# Stepwise changes to a nanobody against an eL8/eL30/eS12/Gadd45 domain protein

The target was a ribosomal protein eL8/eL30/eS12/Gadd45 domain-containing protein from Bacillota.

Target sequence: MRCTSGWRGRWRRMDKELSLLGLCRKAGKLQWGFDMCRESARAKKAALLVAAADVSEKTYKNLRYEADRAGIRAVRLSADMAELGRACGIRAGVASVEDPGFAKAILKERGDRDPGEKEE

Starting nanobody sequence: QVQLQESGGGLVQAGDSLRLSCTTSGSDFGFYRIGWFRQAPGEEREFGASIGRKGRTNYADSVKGRFTISRDNAKNTVYLQMNSLKAEDTAVYYCAARLFWARNSEGGFAYWGQGTQVTVSS

Structure prediction before any mutation:
């Protein structure tokens, strides 16, 4: 059986995540760094918070707390901080997506199905 | 940010029907689950009904069978049809929205209208 789709699927997902985040930044709809993500969520501008794959568990937990308070999600990307930095031109391990369209597309590329509608 | 505007409130007699409307703007209507909440004087805000982007509905027991929530995607509008109104239905009714990928909790309704008064007299 030739099952190579796993690693190729991961590369495709990472590339699409990064491409979407790069476009989001170019549209002026990306904030980065923890303090900016917190402010974005509290101002109700954030539609999704994202963390690089290699941020500490403490950082990710704190990001999730801010997302939960704001009524949105936080997710961990397939890409690490270095990959995120190259794709978006930022030096940060966390970012806020301030556009629901980009947020939906990023969640779709992660393989998330219509979350929220059927979850308990 | 999505913006919500309620309309259709007013003074009615017990037993009457009333239809509230919630119109969205400033964002894609299809990103949101829309809910109706109400708050009587001196009471905490109470969930009434909600409707998802695909039309799935939830109702509080207190209004089940009397209230119907519906969604018109072409008009970016959610309706609350309230039948057999009672004095206890008197409240400010709020429309609220949550992103459909948000956590499934009342904290997920992050965007709120200003409210519309419904008064049911006997």
């Amino acid at each position: 059986m030739r099952c190579t789709s796993g690693w190729r699927g991961r590369w495709r997902r990472m590339d699409k995540e990064l491409s979407l985040l790069g476009l989001c930044r170019k549209a002026g709809k990306l904030q980065w760094g923890f303090d900016m993500c917190r402010e974005s969520a509290r101002a109700k501008k954030a539609a999704l918070l994202v963390a690089a794959a290699d941020v500490s568990e403490k950082t990710y937990k704190n990001l999730r707390y801010e997302a939960d308070r704001a009524g949105i999600r936080a997710v961990r990307l397939s890409a690490d901080m270095a990959e995120l930095g190259r794709a978006c031109g930022i030096r940060a391990g966390v970012a806020s997506v301030e556009d629901p369209g980009f947020a939906k597309a990023i969640l779709k590329e992660r393989g998330d199905r219509d979350p929220g509608e059927k979850e308990e | 940010q999505v913006q919500l505007q309620e309309s259709g409130g007013g003074l009615v007699q017990a037993g009457d029907s009333l239809r509230l409307s919630c119109t969205t703007s400033g964002s894609d209507f299809g990103f949101y689950r829309i809910g109706w909440f109400r708050q009587a004087p001196g009471e905490e805000r109470e969930f009434g009904a909600s409707i998802g982007r695909k039309g799935r509905t939830n109702y509080a027991d207190s209004v089940k069978g009397r209230f119907t929530i519906s969604r018109d995607n072409a008009k970016n509008t959610v309706y609350l049809q309230m039948n057999s109104l009672k004095a206890e239905d008197t409240a400010v009714y709020y429309c609220a929205a949550r992103l459909f990928w948000a956590r499934n909790s009342e904290g997920g309704f992050a965007y709120w209208g200003q409210g519309t008064q419904v008064t049911v007299s006997s």

All structures and binding outcomes here came from computed predictions rather than measurements.

## W to Y at position 101

Changing W to Y at binder position 101 (numbered sequentially along the chain) greatly reduced predicted target engagement relative to the starting sequence. In CDR3, W101 had rested against target P100, A103, K104 and L107 and formed a hydrogen bond to the backbone of target A47.

The mutant could not be placed reliably on the target. Tyrosine's hydroxyl may have suited this largely nonpolar patch poorly, since it projects differently from the indole NH of tryptophan. The starting design remained the parent sequence.

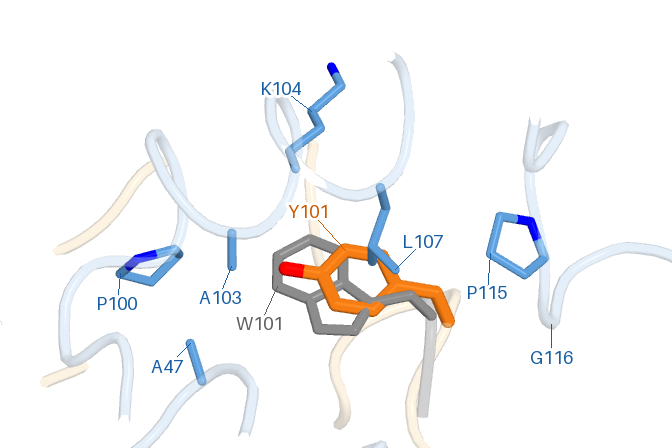
W to Y at position 101, overlaid on the parent's pose near target A47, P100, A103, K104 and L107, with the old side chain gray, the new one orange and target residues blue. The close-ups each come from a single predicted structure, whose polar contacts are dashed; only those that persist from model to model count as bonds in the text.

## F to W at position 31

Carrying F to W at position 31, the binder was predicted to be severely impaired relative to the parent sequence. In CDR1, F31 had lain against target P100, G101 and K104, and with tryptophan no dependable complex emerged. A surface shaped by proline and glycine lets a flat ring approach closely, but the larger indole may not have fitted. F31 was kept.

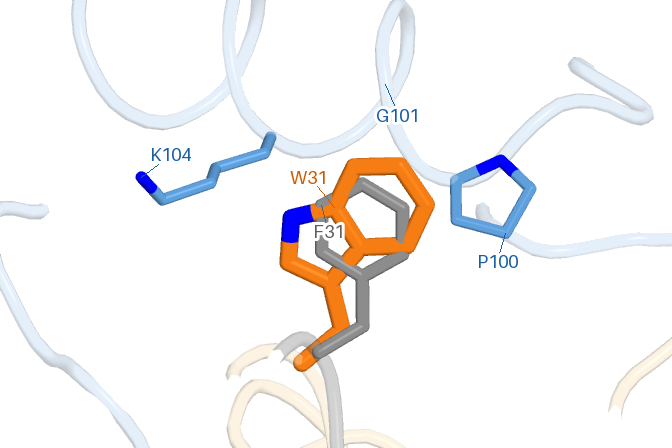
F to W at position 31, beside target P100, G101 and K104.

## F to Q at position 31

The sequence containing F to Q at position 31 was predicted to bind far more loosely than the parent sequence. It too lacked a credible bound arrangement. A flexible, polar amide was probably a poor substitute for the ring covering target P100, G101 and K104. Together with the tryptophan mutant, this suggested that both shape and nonpolar character mattered, and the change was dropped.

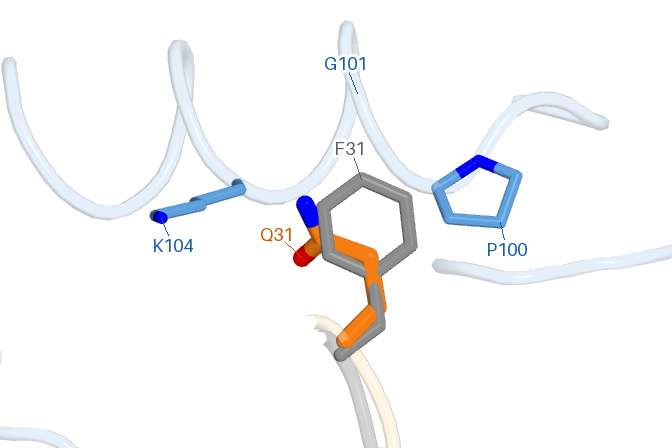
F to Q at position 31, beside target P100, G101 and K104.

## A to G at position 102

The modelled effect of A to G at position 102 was a large drop in engagement relative to the parent sequence. Binder A102 had only grazed target G71 and I72, so lost contacts hardly explained why the mutant had no reliable placement. Glycine may have made the loop too flexible next to binder W101. Alanine stayed.

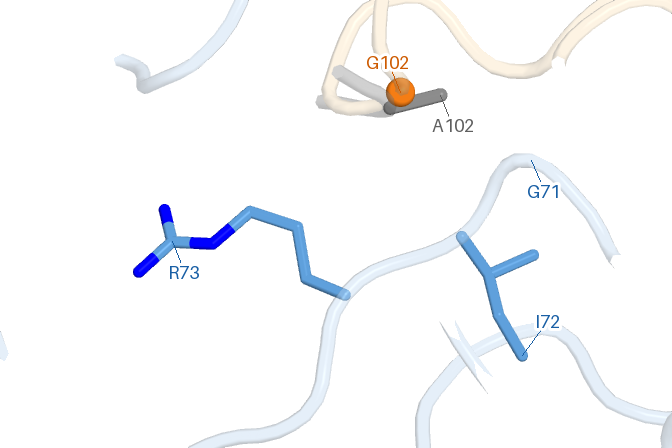
A to G at position 102, near target G71, I72 and R73.

## N to P at position 104 and G to F at position 107

With N to P at position 104 and G to F at position 107, the binder improved on the parent sequence in predicted binding. Binder G107 had merely brushed target G71, whereas F107 lay against Y65, D68 and R69 on a target helix. Binder N104 had made marginal contact with target E119 and E120, and P104 had no consistent partner.

Nearby, binder W101 gained packing against target R73, and binder A102 against target I72. Binder R53 lost its like-charge approach to target K104, although packing was also lost between binder L99 and target P100, and between binder R103 and target D68. The ring plausibly added buried surface while proline stiffened the loop, but neither was tested alone. Both changes entered the parent sequence.

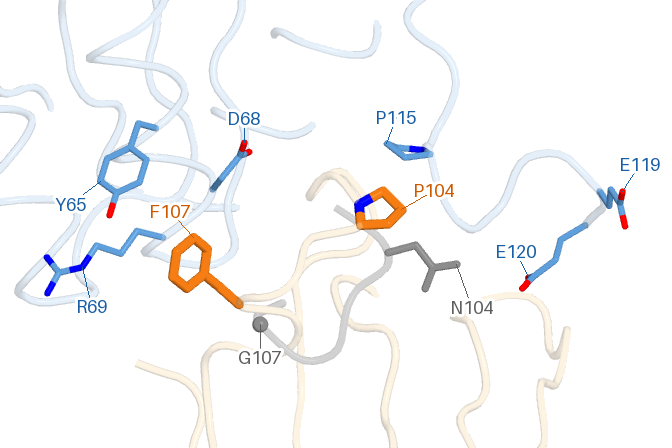
N to P at position 104 and G to F at position 107, with target Y65, D68, R69, E119 and E120.

## Y to I at position 32 and K to Y at position 54

The mutant combining Y to I at position 32 and K to Y at position 54 was expected to bind much more weakly than the parent sequence. In that parent, binder Y32 had just skimmed target P100, and binder K54 target E117. Such light contacts did not account for the loss, and the mutant gave no trustworthy complex to inspect. Neither change was kept.

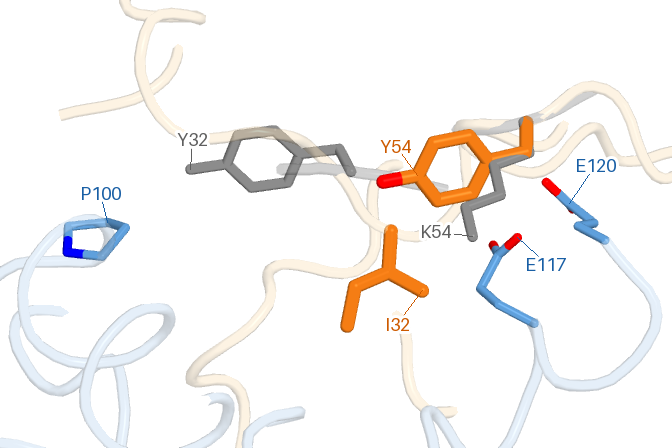
Y to I at position 32 and K to Y at position 54, overlaid on the parent's pose near target P100, E117 and E120.

## G to F at position 52

Changing G to F at position 52 left computed engagement comparable to that of the parent sequence. This CDR2 glycine had no stable target contact, while the new ring reached target E120. Binder R56 gained a hydrogen bond to the backbone of that glutamate, and binder W101 exchanged packing on target R73 for target P115. Contacts at the target's presumably mobile chain end were perhaps worth little in this arrangement. The parent sequence kept G52.

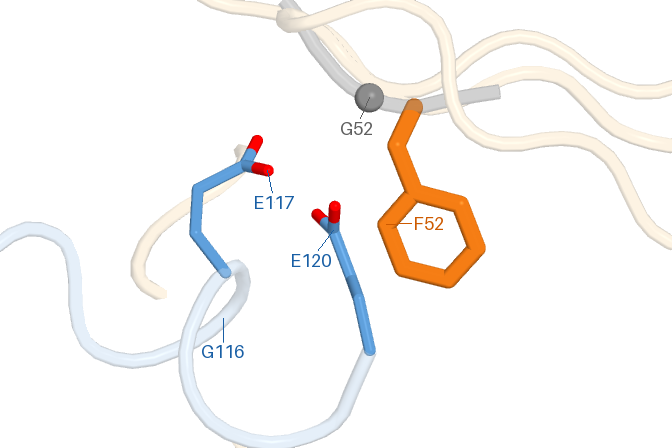
G to F at position 52, with target G116, E117 and E120.

## A to P at position 110

Carrying A to P at position 110, the binder showed better predicted binding than the parent sequence. Binder A110 had by then only faint contact with target K44, A70 and G71. Proline settled against target G71 and restored a hydrogen bond from the binder backbone to target K44, seen earlier in the starting design.

Binder P104 also gained packing on target E119, while binder W101 lost its packing on target R73. Proline restricts backbone rotation and may have held this end of CDR3 in a suitable shape. The change was carried forward.

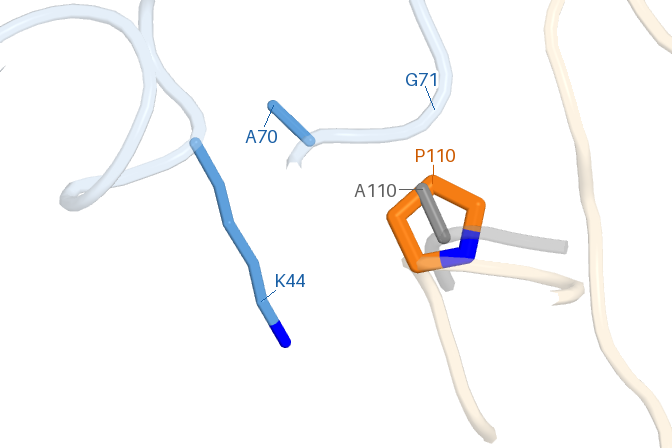
A to P at position 110, near target K44, A70 and G71.

## W to F at position 101 and F to S at position 107

The sequence containing W to F at position 101 and F to S at position 107 was predicted to bind about as tightly as the parent sequence. Binder F101 retained target A103, K104 and L107, but lost target P100 and the hydrogen bond to target A47. Binder S107 replaced the ring's helix packing with a hydrogen bond to the backbone of target D68.

The nanobody also shifted. Its R33 bonded to the backbone of target E119, its R53 left target D114 and E117 for E120, and its A102 lost packing on target I72. The new contacts may have offset the losses, so neither change could be called neutral alone. The parent sequence was retained.

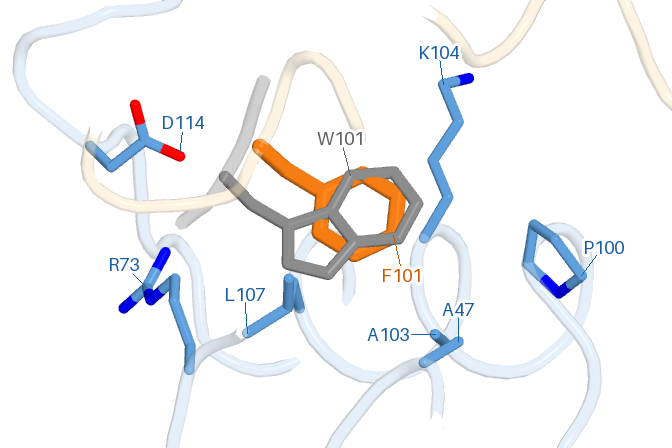
W to F at position 101, with target A47, P100, A103, K104 and L107.

## F to I at position 31 and R to Y at position 33

Together, F to I at position 31 and R to Y at position 33 reduced predicted engagement relative to the parent sequence. Binder I31 reached only target P100, giving up G101 and K104. Binder R33 had formed salt bridges with target E117 and E120, whereas Y33 lay against target G116 and E117 and bonded to the latter's backbone.

Although binder W101 regained target R73, the smaller footprint at position 31, the lost charge pairing, or both probably cost more. The pair was discarded.

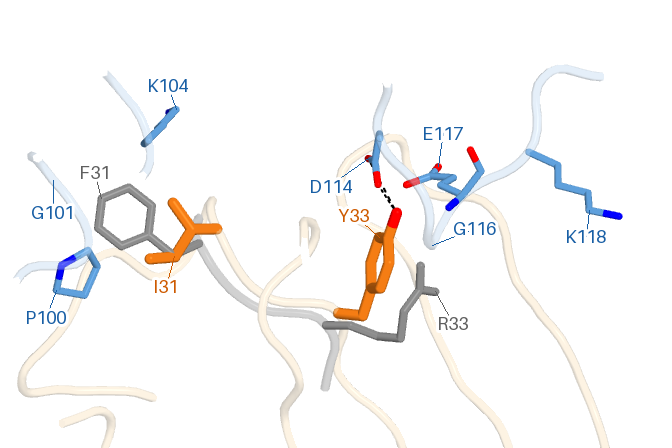
F to I at position 31 and R to Y at position 33, with target P100, G101, K104, G116 and E117.

## R to N at position 33 and W to Y at position 101

With R to N at position 33 and W to Y at position 101, the binder was greatly impaired in modelled binding compared with the parent sequence. No convincing complex was found. Neutral asparagine could not reproduce arginine's salt bridges to target E117 and E120, and tyrosine again replaced the indole bonded to target A47. Because the tyrosine change had already been damaging alone, the cost of N33 remained unknown. Neither was adopted.

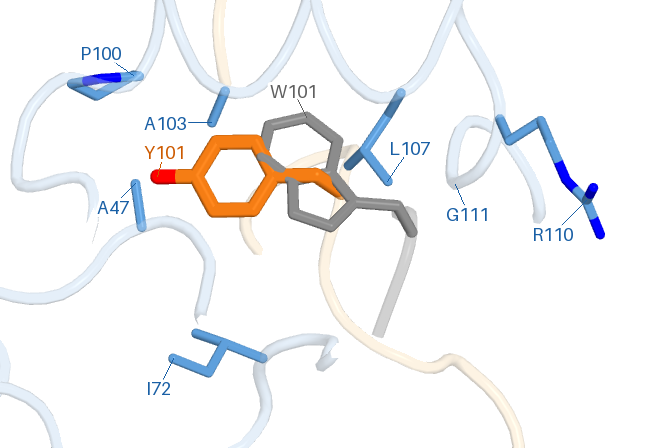
W to Y at position 101, with target A47, I72, P100, A103 and L107.

## R to P at position 103 and F to Y at position 109

The mutant containing R to P at position 103 and F to Y at position 109 was predicted to bind far more tightly than the parent sequence. Binder R103 had formed a salt bridge with target D68, but also sat near the like charge of target R64. P103 instead nestled against target R73 and P115. Binder F109 had lacked a lasting contact, while Y109 both touched and hydrogen-bonded to target E120.

Target D68 gained a hydrogen bond from binder S105, and binder W101 recovered target R73, although binder R53 lost its backbone bond to target E117. Relief of repulsion, a firmer loop and the added hydroxyl could all have contributed, and their shares were not separated. Both changes joined the parent sequence.

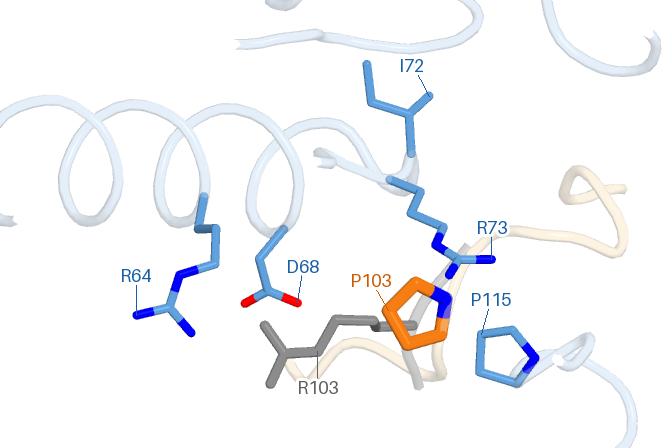
R to P at position 103, with target R64, D68, R73 and P115.

## W to Y at position 101 and P to F at position 110

The combined effect of W to Y at position 101 and P to F at position 110 was a steep fall in predicted engagement relative to the parent sequence. Binder Y101 kept the hydrogen bond to target A47 and packing on target R73, A103 and L107, but lost P100 and K104. Binder F110 leaned on target K44 and A70 in place of G71.

Binder A102 also lost packing on target I72, and binder S105 lost its bonds to target D68. These losses suggested a disturbance across CDR3, which either change might have caused. Both were rejected.

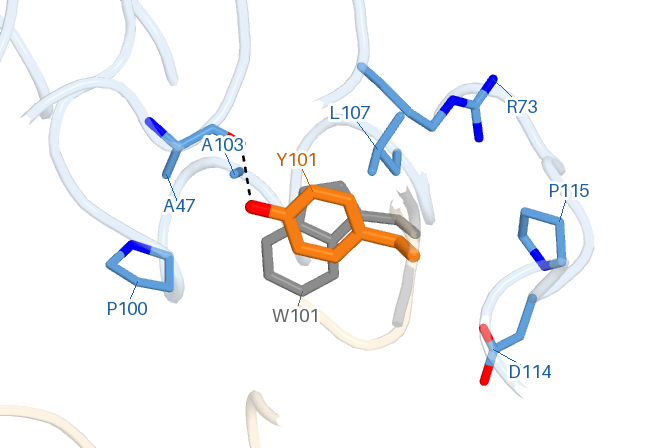
W to Y at position 101, with target A47, R73, P100, A103 and L107.

## F to V at position 100 and A to L at position 102

Carrying F to V at position 100 and A to L at position 102, the binder fell far below the parent sequence in computed binding. Binder F100 had rested on target K104 and D114 and shared a backbone hydrogen bond with target G116, while binder A102 had fitted against target I72.

The mutant's position on the target was uncertain. Valine may have covered too little surface, or leucine may have crowded a space suited to a methyl group. The parent sequence stood.

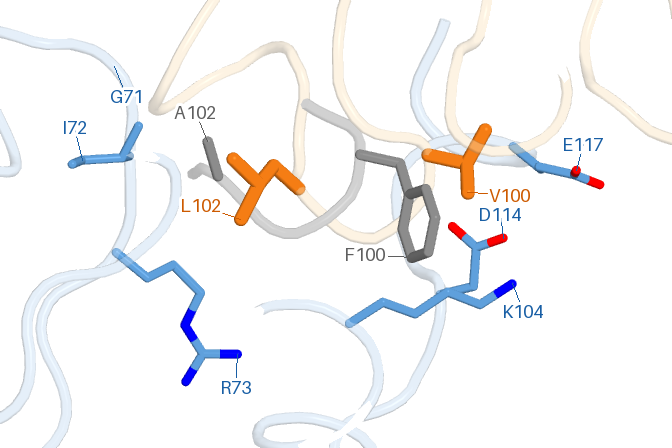
F to V at position 100 and A to L at position 102, with target G71, I72, K104 and D114.

## F to W at position 100

The sequence containing F to W at position 100 bound with about the same predicted tightness as the parent sequence. Binder W100 kept target K104 and spread over target P115, G116 and E117, but gave up packing on D114 and the backbone bond to G116. Binder R53 regained its backbone bond to target E117. The exchange appeared roughly even, and F100 was retained.

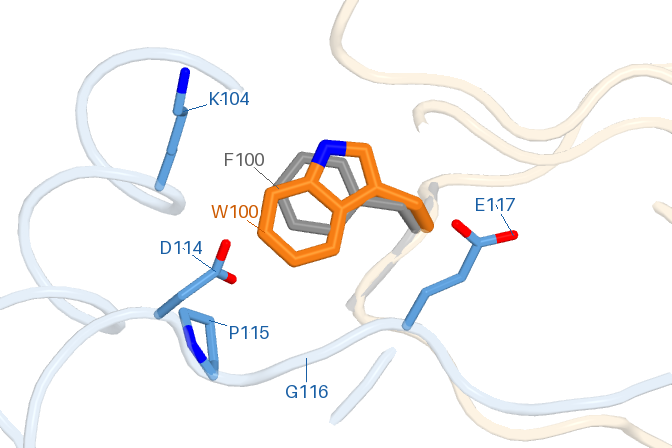
F to W at position 100, with target K104, D114, P115, G116 and E117.

## The resulting design

The best design carried R to P at position 103, N to P at position 104, G to F at position 107, F to Y at position 109 and A to P at position 110. Its predicted binding was far better than that of the starting sequence, and its interface was modelled with confidence.

Final sequence: QVQLQESGGGLVQAGDSLRLSCTTSGSDFGFYRIGWFRQAPGEEREFGASIGRKGRTNYADSVKGRFTISRDNAKNTVYLQMNSLKAEDTAVYYCAARLFWAPPSEFGYPYWGQGTQVTVSS

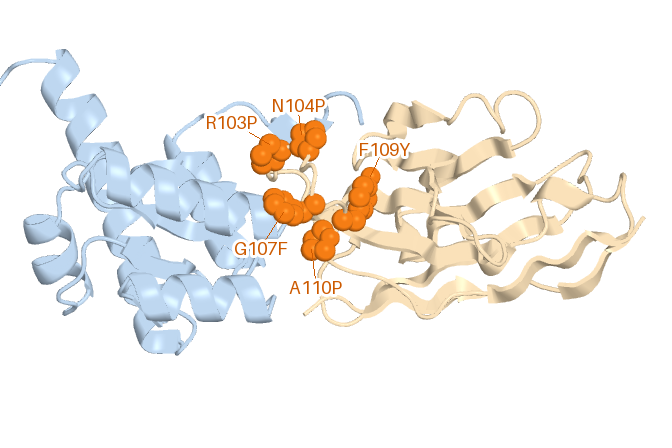
The whole final complex, with the target pale blue, the binder pale orange and side chains that differ from the start as orange spheres.

## What the predictions favored against this target

Aromatic side chains carried much of the interface. The predictions favored binder F31 against target P100, G101 and K104, either F or W at binder position 100, and binder W101 spanning target A47 and the helix around A103 and L107. A small alanine at binder position 102 suited target I72.

Further along CDR3, they favored prolines at positions 103, 104 and 110, F107 against target D68 and R69, and Y109 bonded to target E120, although only P110 was shown to help on its own. Polar contacts completed the final interface: binder R33, R53 and R98 paired with the target's acidic tail at D114, E117 and E120, and binder S105 bonded to target D68.

The binder substitutions most clearly disfavored were tryptophan or glutamine at 31, tyrosine at 101 and glycine at 102. Paired changes also cautioned against removing the charge at 33, or introducing isoleucine at 31 or 32, tyrosine at 54, valine at 100, leucine at 102 or phenylalanine at 110, without showing which member of each pair was responsible.